Sequence changes in a minibinder against a Nocardia EthD domain-containing protein

The target is an EthD domain-containing protein from Nocardia.

Target sequence: MHLIVFSSPRAGMDEEYNTWYTEVHIPDMLEIPGVKSCTRLRAQPVGGQPPEFAYQADYDIDGDAGAVLKEIKDRSTDGRIRLSPSIDPAAMKVTVWESL

Starting binder sequence: SKFAKELLKKLKNILKVAKQTIEIVKDGKDAYDDAKKILKKLKKIIKKFEKKAGKNGENADEDELEEIDEELEEVEDELLQFYLFHLM

A model of the two together, with the target as the first chain:
Amino acid sequence: MHLIVFSSPRAGMDEEYNTWYTEVHIPDMLEIPGVKSCTRLRAQPVGGQPPEFAYQADYDIDGDAGAVLKEIKDRSTDGRIRLSPSIDPAAMKVTVWESL
Amino acid sequence: SKFAKELLKKLKNILKVAKQTIEIVKDGKDAYDDAKKILKKLKKIIKKFEKKAGKNGENADEDELEEIDEELEEVEDELLQFYLFHLM
């Protein structure tokens, strides 16, 4: 299963956002049992059209999605998942994918 | 009691997270309004805990604290949805 996050940081904060995401956020997420890995991608324009989101994080999740969501709930409510002021809460989209 | 002290620690942790969340989203309109509603509910739960168990949880009626724990679980579910929509 994959949890795929599309996001754009607050304007002008890309460096802070990408540093936090790679060095703080991904390590916090990887401590969750069942979160195997995360691949980060930067969007590229297609046909001169700007992308809707600047970045993508693709979490490869092994096992029960419900258990992973419960761990996210517990860790986000007790501060083990650390946040960044570079987050733009209006510019993100979380999606869930099954392997075929 | 052990239950009262664990609930107090949980309340303190989630209050800290909710305050940090407000600072991150305060320039957004919808996210800020949602975060403020969550914080307001949490502050009501904390006042109820202090009234029933004191600030340190030493005079706890466990049946009344169980009701507070259930109310807190609802706020945790709201914070999870908020996190998934805005902060993931």

All structures here are computed, and the binding effects drawn from them are predictions that no experiment has checked.

1. What does p.His86Glu do to the starting binder, which serves as the first reference? It is predicted to destabilize the complex and is set aside. In the binder's third helix, His86 rests against target Pro89 and hydrogen-bonds to its backbone. The glutamate design cannot be placed reliably, but a carboxylate would probably replace neither the ring nor its hydrogen-bond donor.

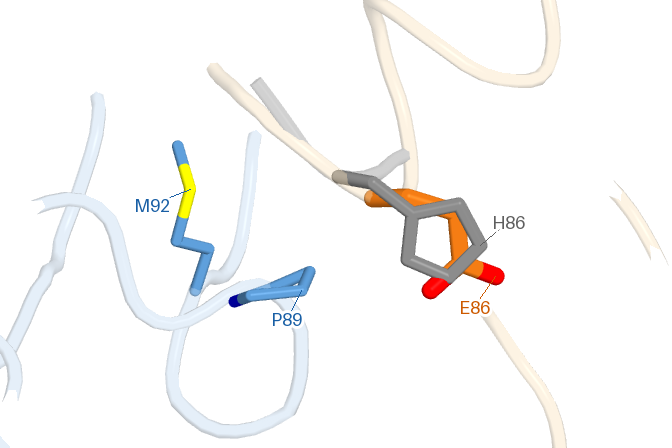
The p.His86Glu change near target Pro89 and Met92, with the old side chain gray, the new one orange and target residues blue. Dashes in these pictures mark polar contacts in a single prediction; the text goes by what most predictions agree on, which may be fewer bonds.

2. How does p.Ile14Phe/p.Glu76Gln fare? The modelled interaction gets much stronger, and this design becomes the reference. Binder position 14, in the first helix, still touches target Thr77, and position 76, in the third, still meets target Lys73 and Thr77. Binder Met88 gains contact with target Tyr59. The aromatic ring may cover the threonine better, but neither change can be credited alone.

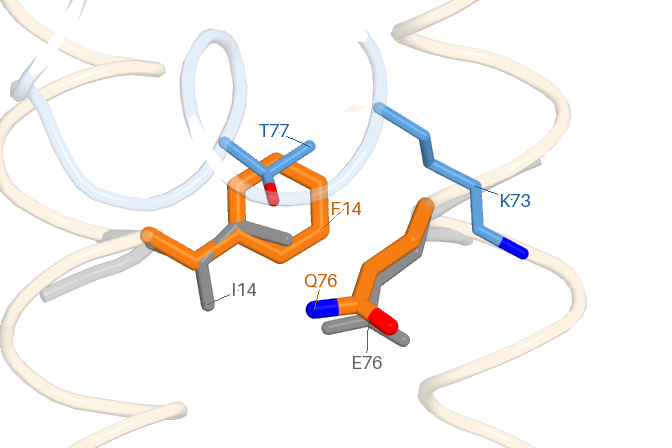
The p.Ile14Phe/p.Glu76Gln changes with target Lys73 and Thr77.

3. What follows from p.Val17Arg in the first helix? The design is expected to be a weaker binder and is not kept. Valine touches target Thr77 and Asp78. Arginine leaves Asp78, contacts target Thr77, Gly79 and Leu83, and hydrogen-bonds to the target backbone at Ser76 and Ile81. Those bonds may not repay the cost of confining a long, charged side chain.

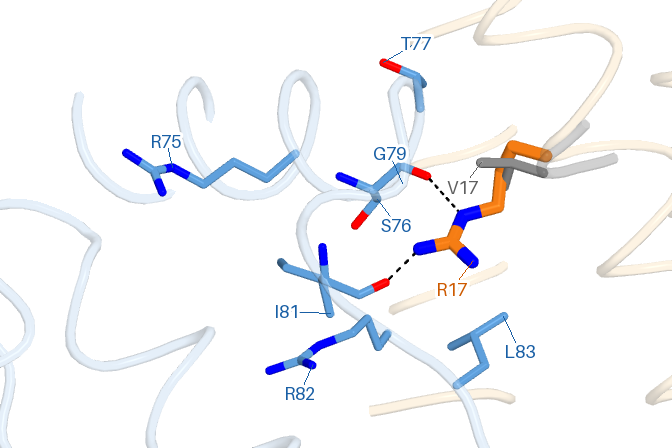
The p.Val17Arg change with target Ser76, Thr77, Gly79, Ile81 and Leu83.

4. Does p.Val25Ile, further along that helix, make a difference? It is predicted to be strongly deleterious, so valine stays. Binder Val25 sits against target Pro89, whereas the isoleucine design has no dependable binding geometry. Isoleucine is just one carbon larger, which suggests a tight fit.

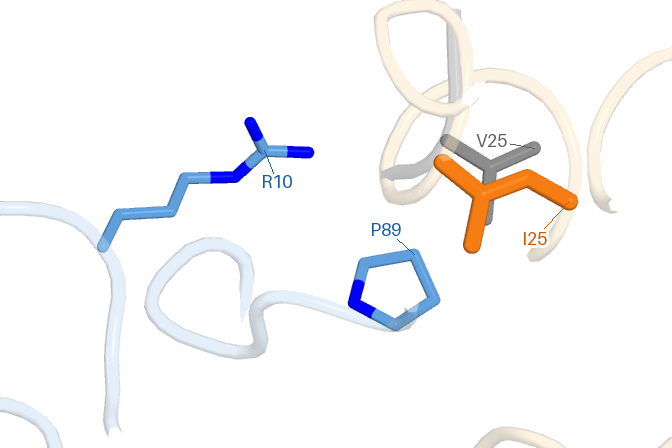
The p.Val25Ile change beside target Arg10 and Pro89.

5. What about p.Val25Tyr? The modelled interaction gets much weaker, and the reference stands. It is uncertain what replaces valine's contact with target Pro89, but the result agrees with the idea that this position has little spare room.

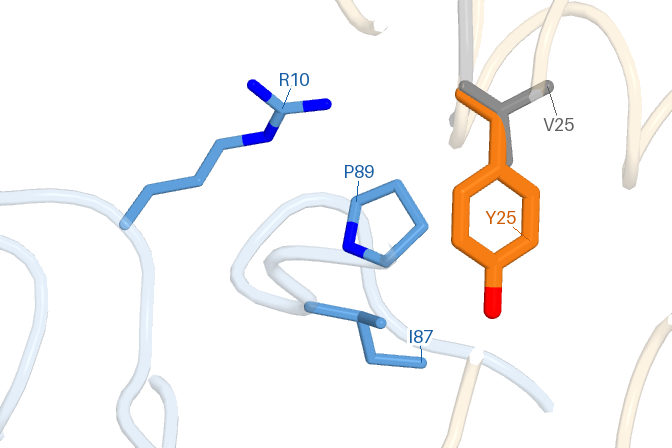
The p.Val25Tyr design laid onto the reference pose, with target Arg10, Ile87 and Pro89.

6. How does p.Asp77Ser in the third helix affect the complex? It is predicted to destabilize it greatly and is dropped. Binder Asp77 forms a salt bridge with target Lys73. The new design's placement is unresolved, but a short, neutral serine cannot supply that charge pairing, a likely reason for the loss.

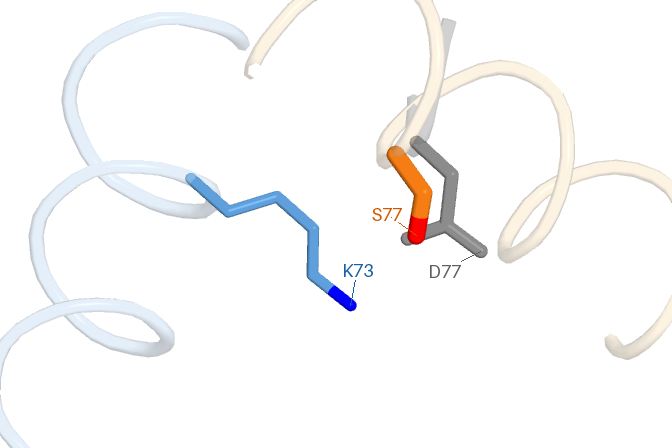
The p.Asp77Ser change with target Lys73.

7. What happens with p.His86Ser? This is expected to be a much weaker binder, so histidine remains. No trustworthy arrangement emerges for the complex. Like glutamate, serine probably cannot reproduce histidine's combination of ring contact and backbone hydrogen bond at target Pro89.

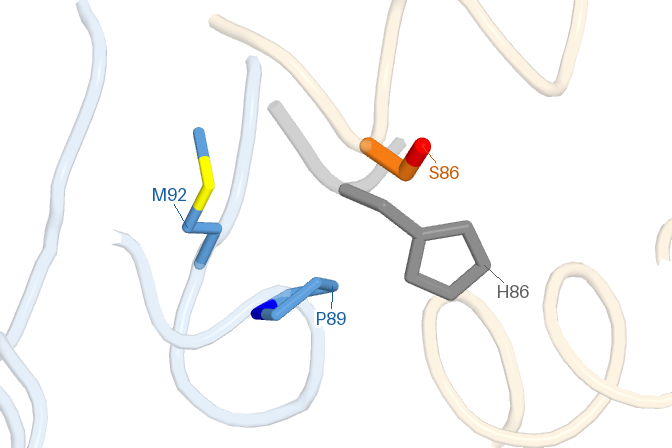
The p.His86Ser change near target Pro89 and Met92.

8. What is the effect of p.Asp27Trp, in the loop after the first helix? It is predicted to be highly deleterious and is discarded. Aspartate only grazes target Arg10, while tryptophan lies against both Arg10 and Pro89. However, the backbone of binder Ile24 loses its hydrogen bond to that arginine, so the bulky ring may disrupt more than it adds.

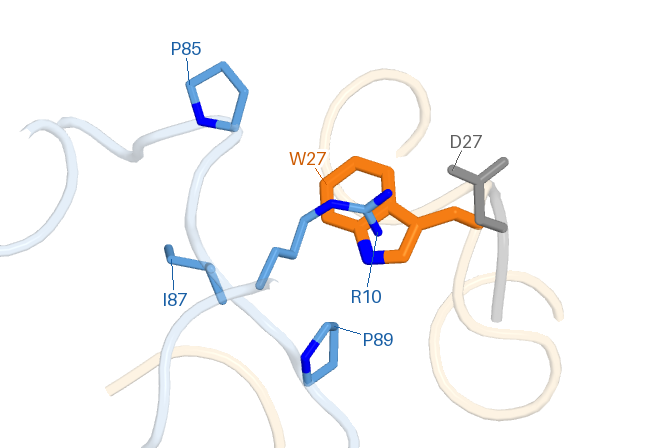
The p.Asp27Trp change with target Arg10, Pro85, Ile87 and Pro89.

9. How does p.Val17Gln compare with the reference? The modelled interaction gets weaker, and valine is retained. Glutamine keeps the contact with target Thr77 and hydrogen-bonds to the backbone of target Ser76, but no longer touches Asp78. Together with the arginine result, this suggests that a compact, nonpolar side chain suits the site better than a long, polar one.

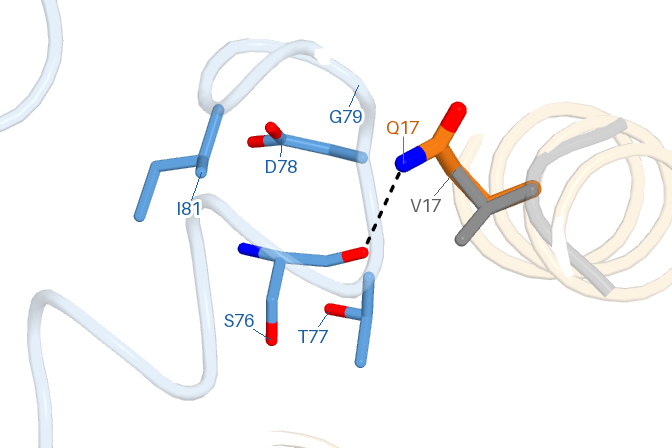
The p.Val17Gln change with target Ser76, Thr77, Asp78, Gly79 and Ile81.

10. What comes of p.Ala31Ile/p.Tyr83Gln? The pair is predicted to destabilize the complex severely and is not carried forward. In the second helix, isoleucine extends alanine's contact with target Pro89 to Ala90. In the third, tyrosine's contacts with target Ile72, Ser76 and Ile81 and its hydrogen bond to His25 give way to a glutamine hydrogen bond to Ser76. Binder Met88 also loses target Leu3, Val5 and Tyr59. Reduced nonpolar packing is a plausible cause, though the two changes cannot be separated.

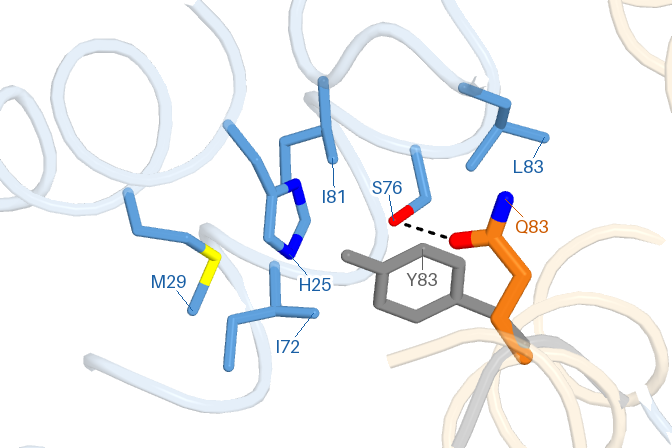
The p.Tyr83Gln change among target His25, Ile72, Ser76 and Ile81.

11. What does p.Gly28Val do in the loop after the first helix? It is predicted to stabilize the complex, giving a new reference. Glycine has no consistent target contact, whereas valine reaches target Pro89. Binder Asp27 gains a salt bridge to target Arg10, and binder Gln76 a hydrogen bond to target Thr77. Both also appear in design 10, so the added nonpolar cover on the proline may be the more telling feature.

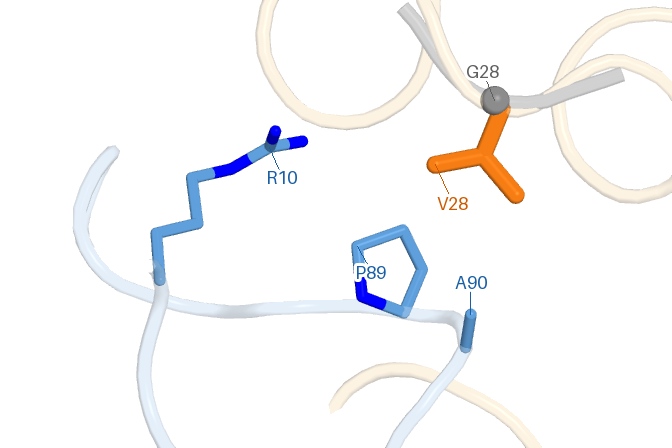
The p.Gly28Val change with target Arg10, Pro89 and Ala90.

12. How does p.Leu79Tyr in the third helix turn out? The design is expected to be a stronger binder and takes over as the reference. Leucine touches target Thr77, while tyrosine spans Ser76 and Thr77. Its broad ring may cover this target helix well enough to outweigh losses elsewhere: binder Val17 and Leu87 lose target Asp78 and Ile87, respectively, and the backbone of binder Met88 loses a hydrogen bond to target Tyr21.

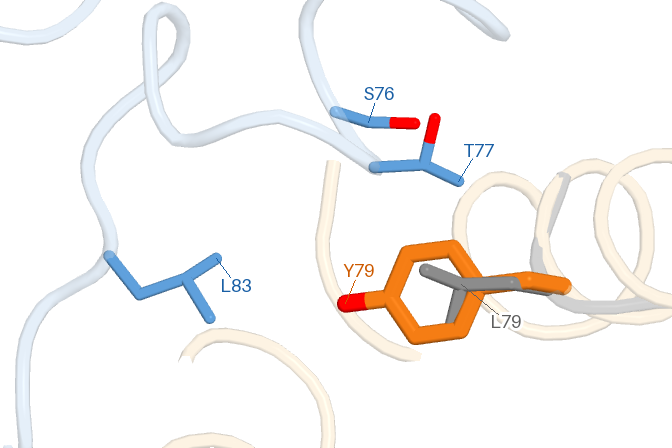
The p.Leu79Tyr change with target Ser76, Thr77 and Leu83.

13. Does removing the hydroxyl through p.Tyr79Phe matter? The change is predicted to be neutral, and the reference keeps tyrosine. Both rings lie against target Ser76 and Thr77, suggesting that the aromatic surface is what counts.

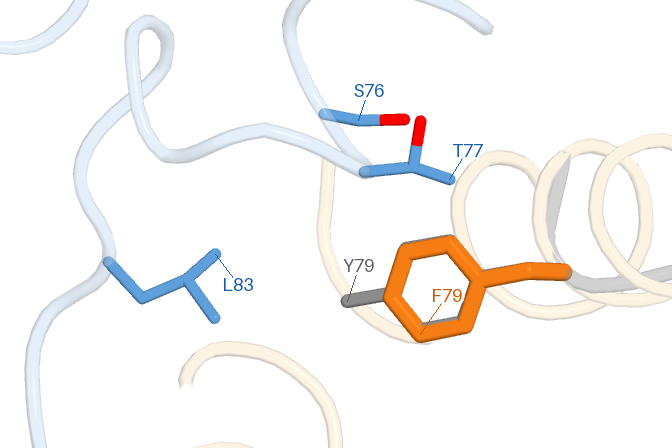
The p.Tyr79Phe change with target Ser76, Thr77 and Leu83.

14. What results from p.Phe14Leu/p.His86Ala? The modelled interaction gets far weaker, and neither change is kept. In the reference, binder Phe14 touches target Thr77, with a hydrogen bond between their backbones, and binder His86 engages target Pro89. The new contacts cannot be assigned reliably. The earlier histidine replacements make alanine a suspect, but leucine may contribute too.

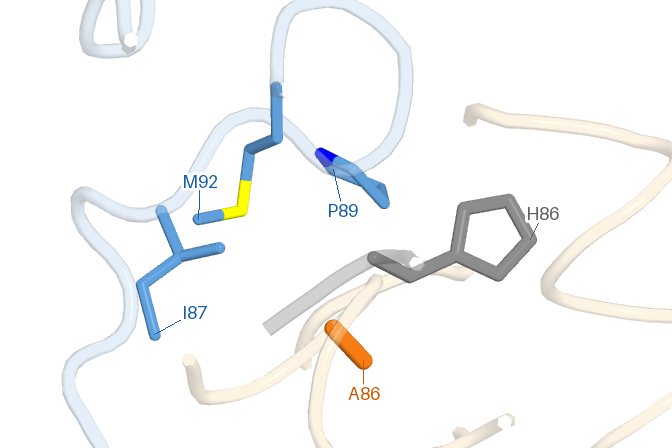
The p.His86Ala change laid onto the reference pose, with target Ile87, Pro89 and Met92.

15. What about p.Leu87Phe at the end of the third helix? The modelled interaction stays about as strong, so leucine remains. Phenylalanine keeps the contact with target Leu83 and adds Ile87, while binder Leu80 reaches target Leu69. Binder Met88 regains its backbone bond to target Tyr21 but loses target Leu3 and Met29. The gains and losses may cancel.

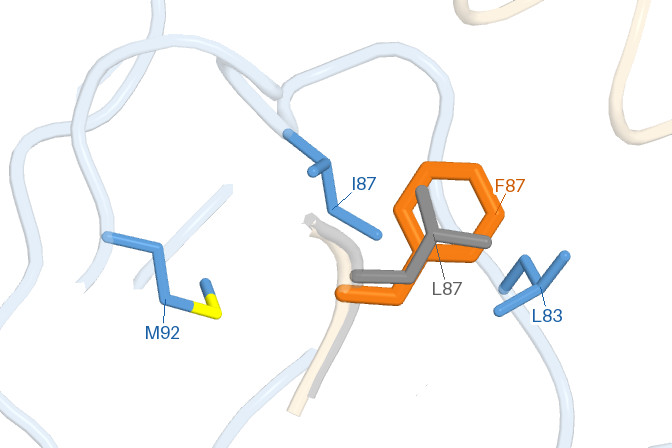
The p.Leu87Phe change with target Leu83, Ile87 and Met92.

16. How does p.Ala31Leu/p.Tyr83Phe fare? The pair is predicted to be neutral, leaving the reference in place. Leucine, like alanine, meets target Pro89, while binder Val28 shifts from that proline to target Ala90. Phenylalanine preserves tyrosine's contacts with target Ile72, Ser76 and Ile81 and adds target Leu83. The contrast with design 10 hints that the ring matters more than its hydroxyl, although binder position 31 also differs.

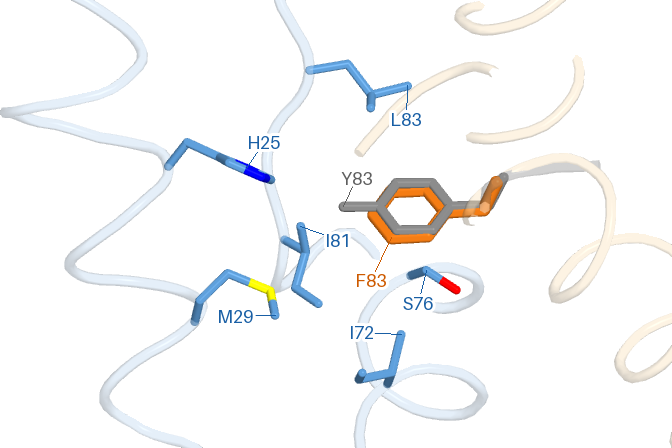
The p.Tyr83Phe change among target Ile72, Ser76, Ile81 and Leu83.

The best overall is design 12, which carries p.Ile14Phe/p.Gly28Val/p.Glu76Gln/p.Leu79Tyr and is expected to be a much stronger binder than the start.

Final binder sequence: SKFAKELLKKLKNFLKVAKQTIEIVKDVKDAYDDAKKILKKLKKIIKKFEKKAGKNGENADEDELEEIDEELEEVQDEYLQFYLFHLM

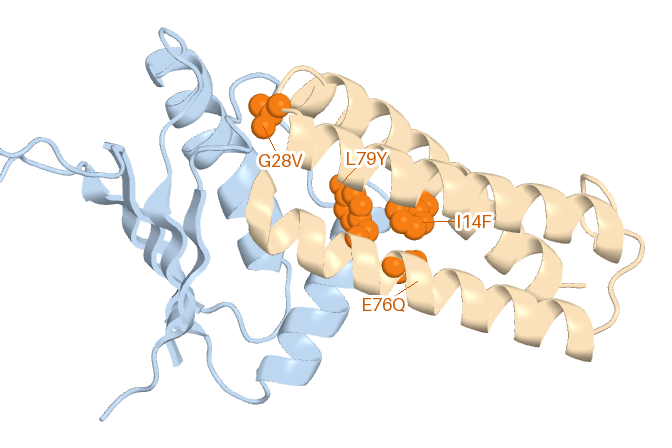
The whole final complex, with the target pale blue, the binder pale orange and side chains that differ from the start as orange spheres.

The predictions favor a binder that covers both the target helix from Ile72 to Asp78 and the loop around target Pro89. Against the helix, they favor an aromatic ring at binder position 79, a compact valine at 17, and aspartate at 77 to pair with target Lys73. Binder Phe14 and Gln76 are supported only as a pair, and a ring at position 83 only by combined changes. Around the proline, they favor histidine at binder position 86 and valine at 25 and 28, with binder Ile24 and Asp27 engaging target Arg10. Binder position 87 accepts leucine or phenylalanine. The predictions argue against enlarging binder Val25, placing tryptophan at 27, replacing His86, removing the charge at 77, or putting a long, polar residue at 17, even one that adds hydrogen bonds.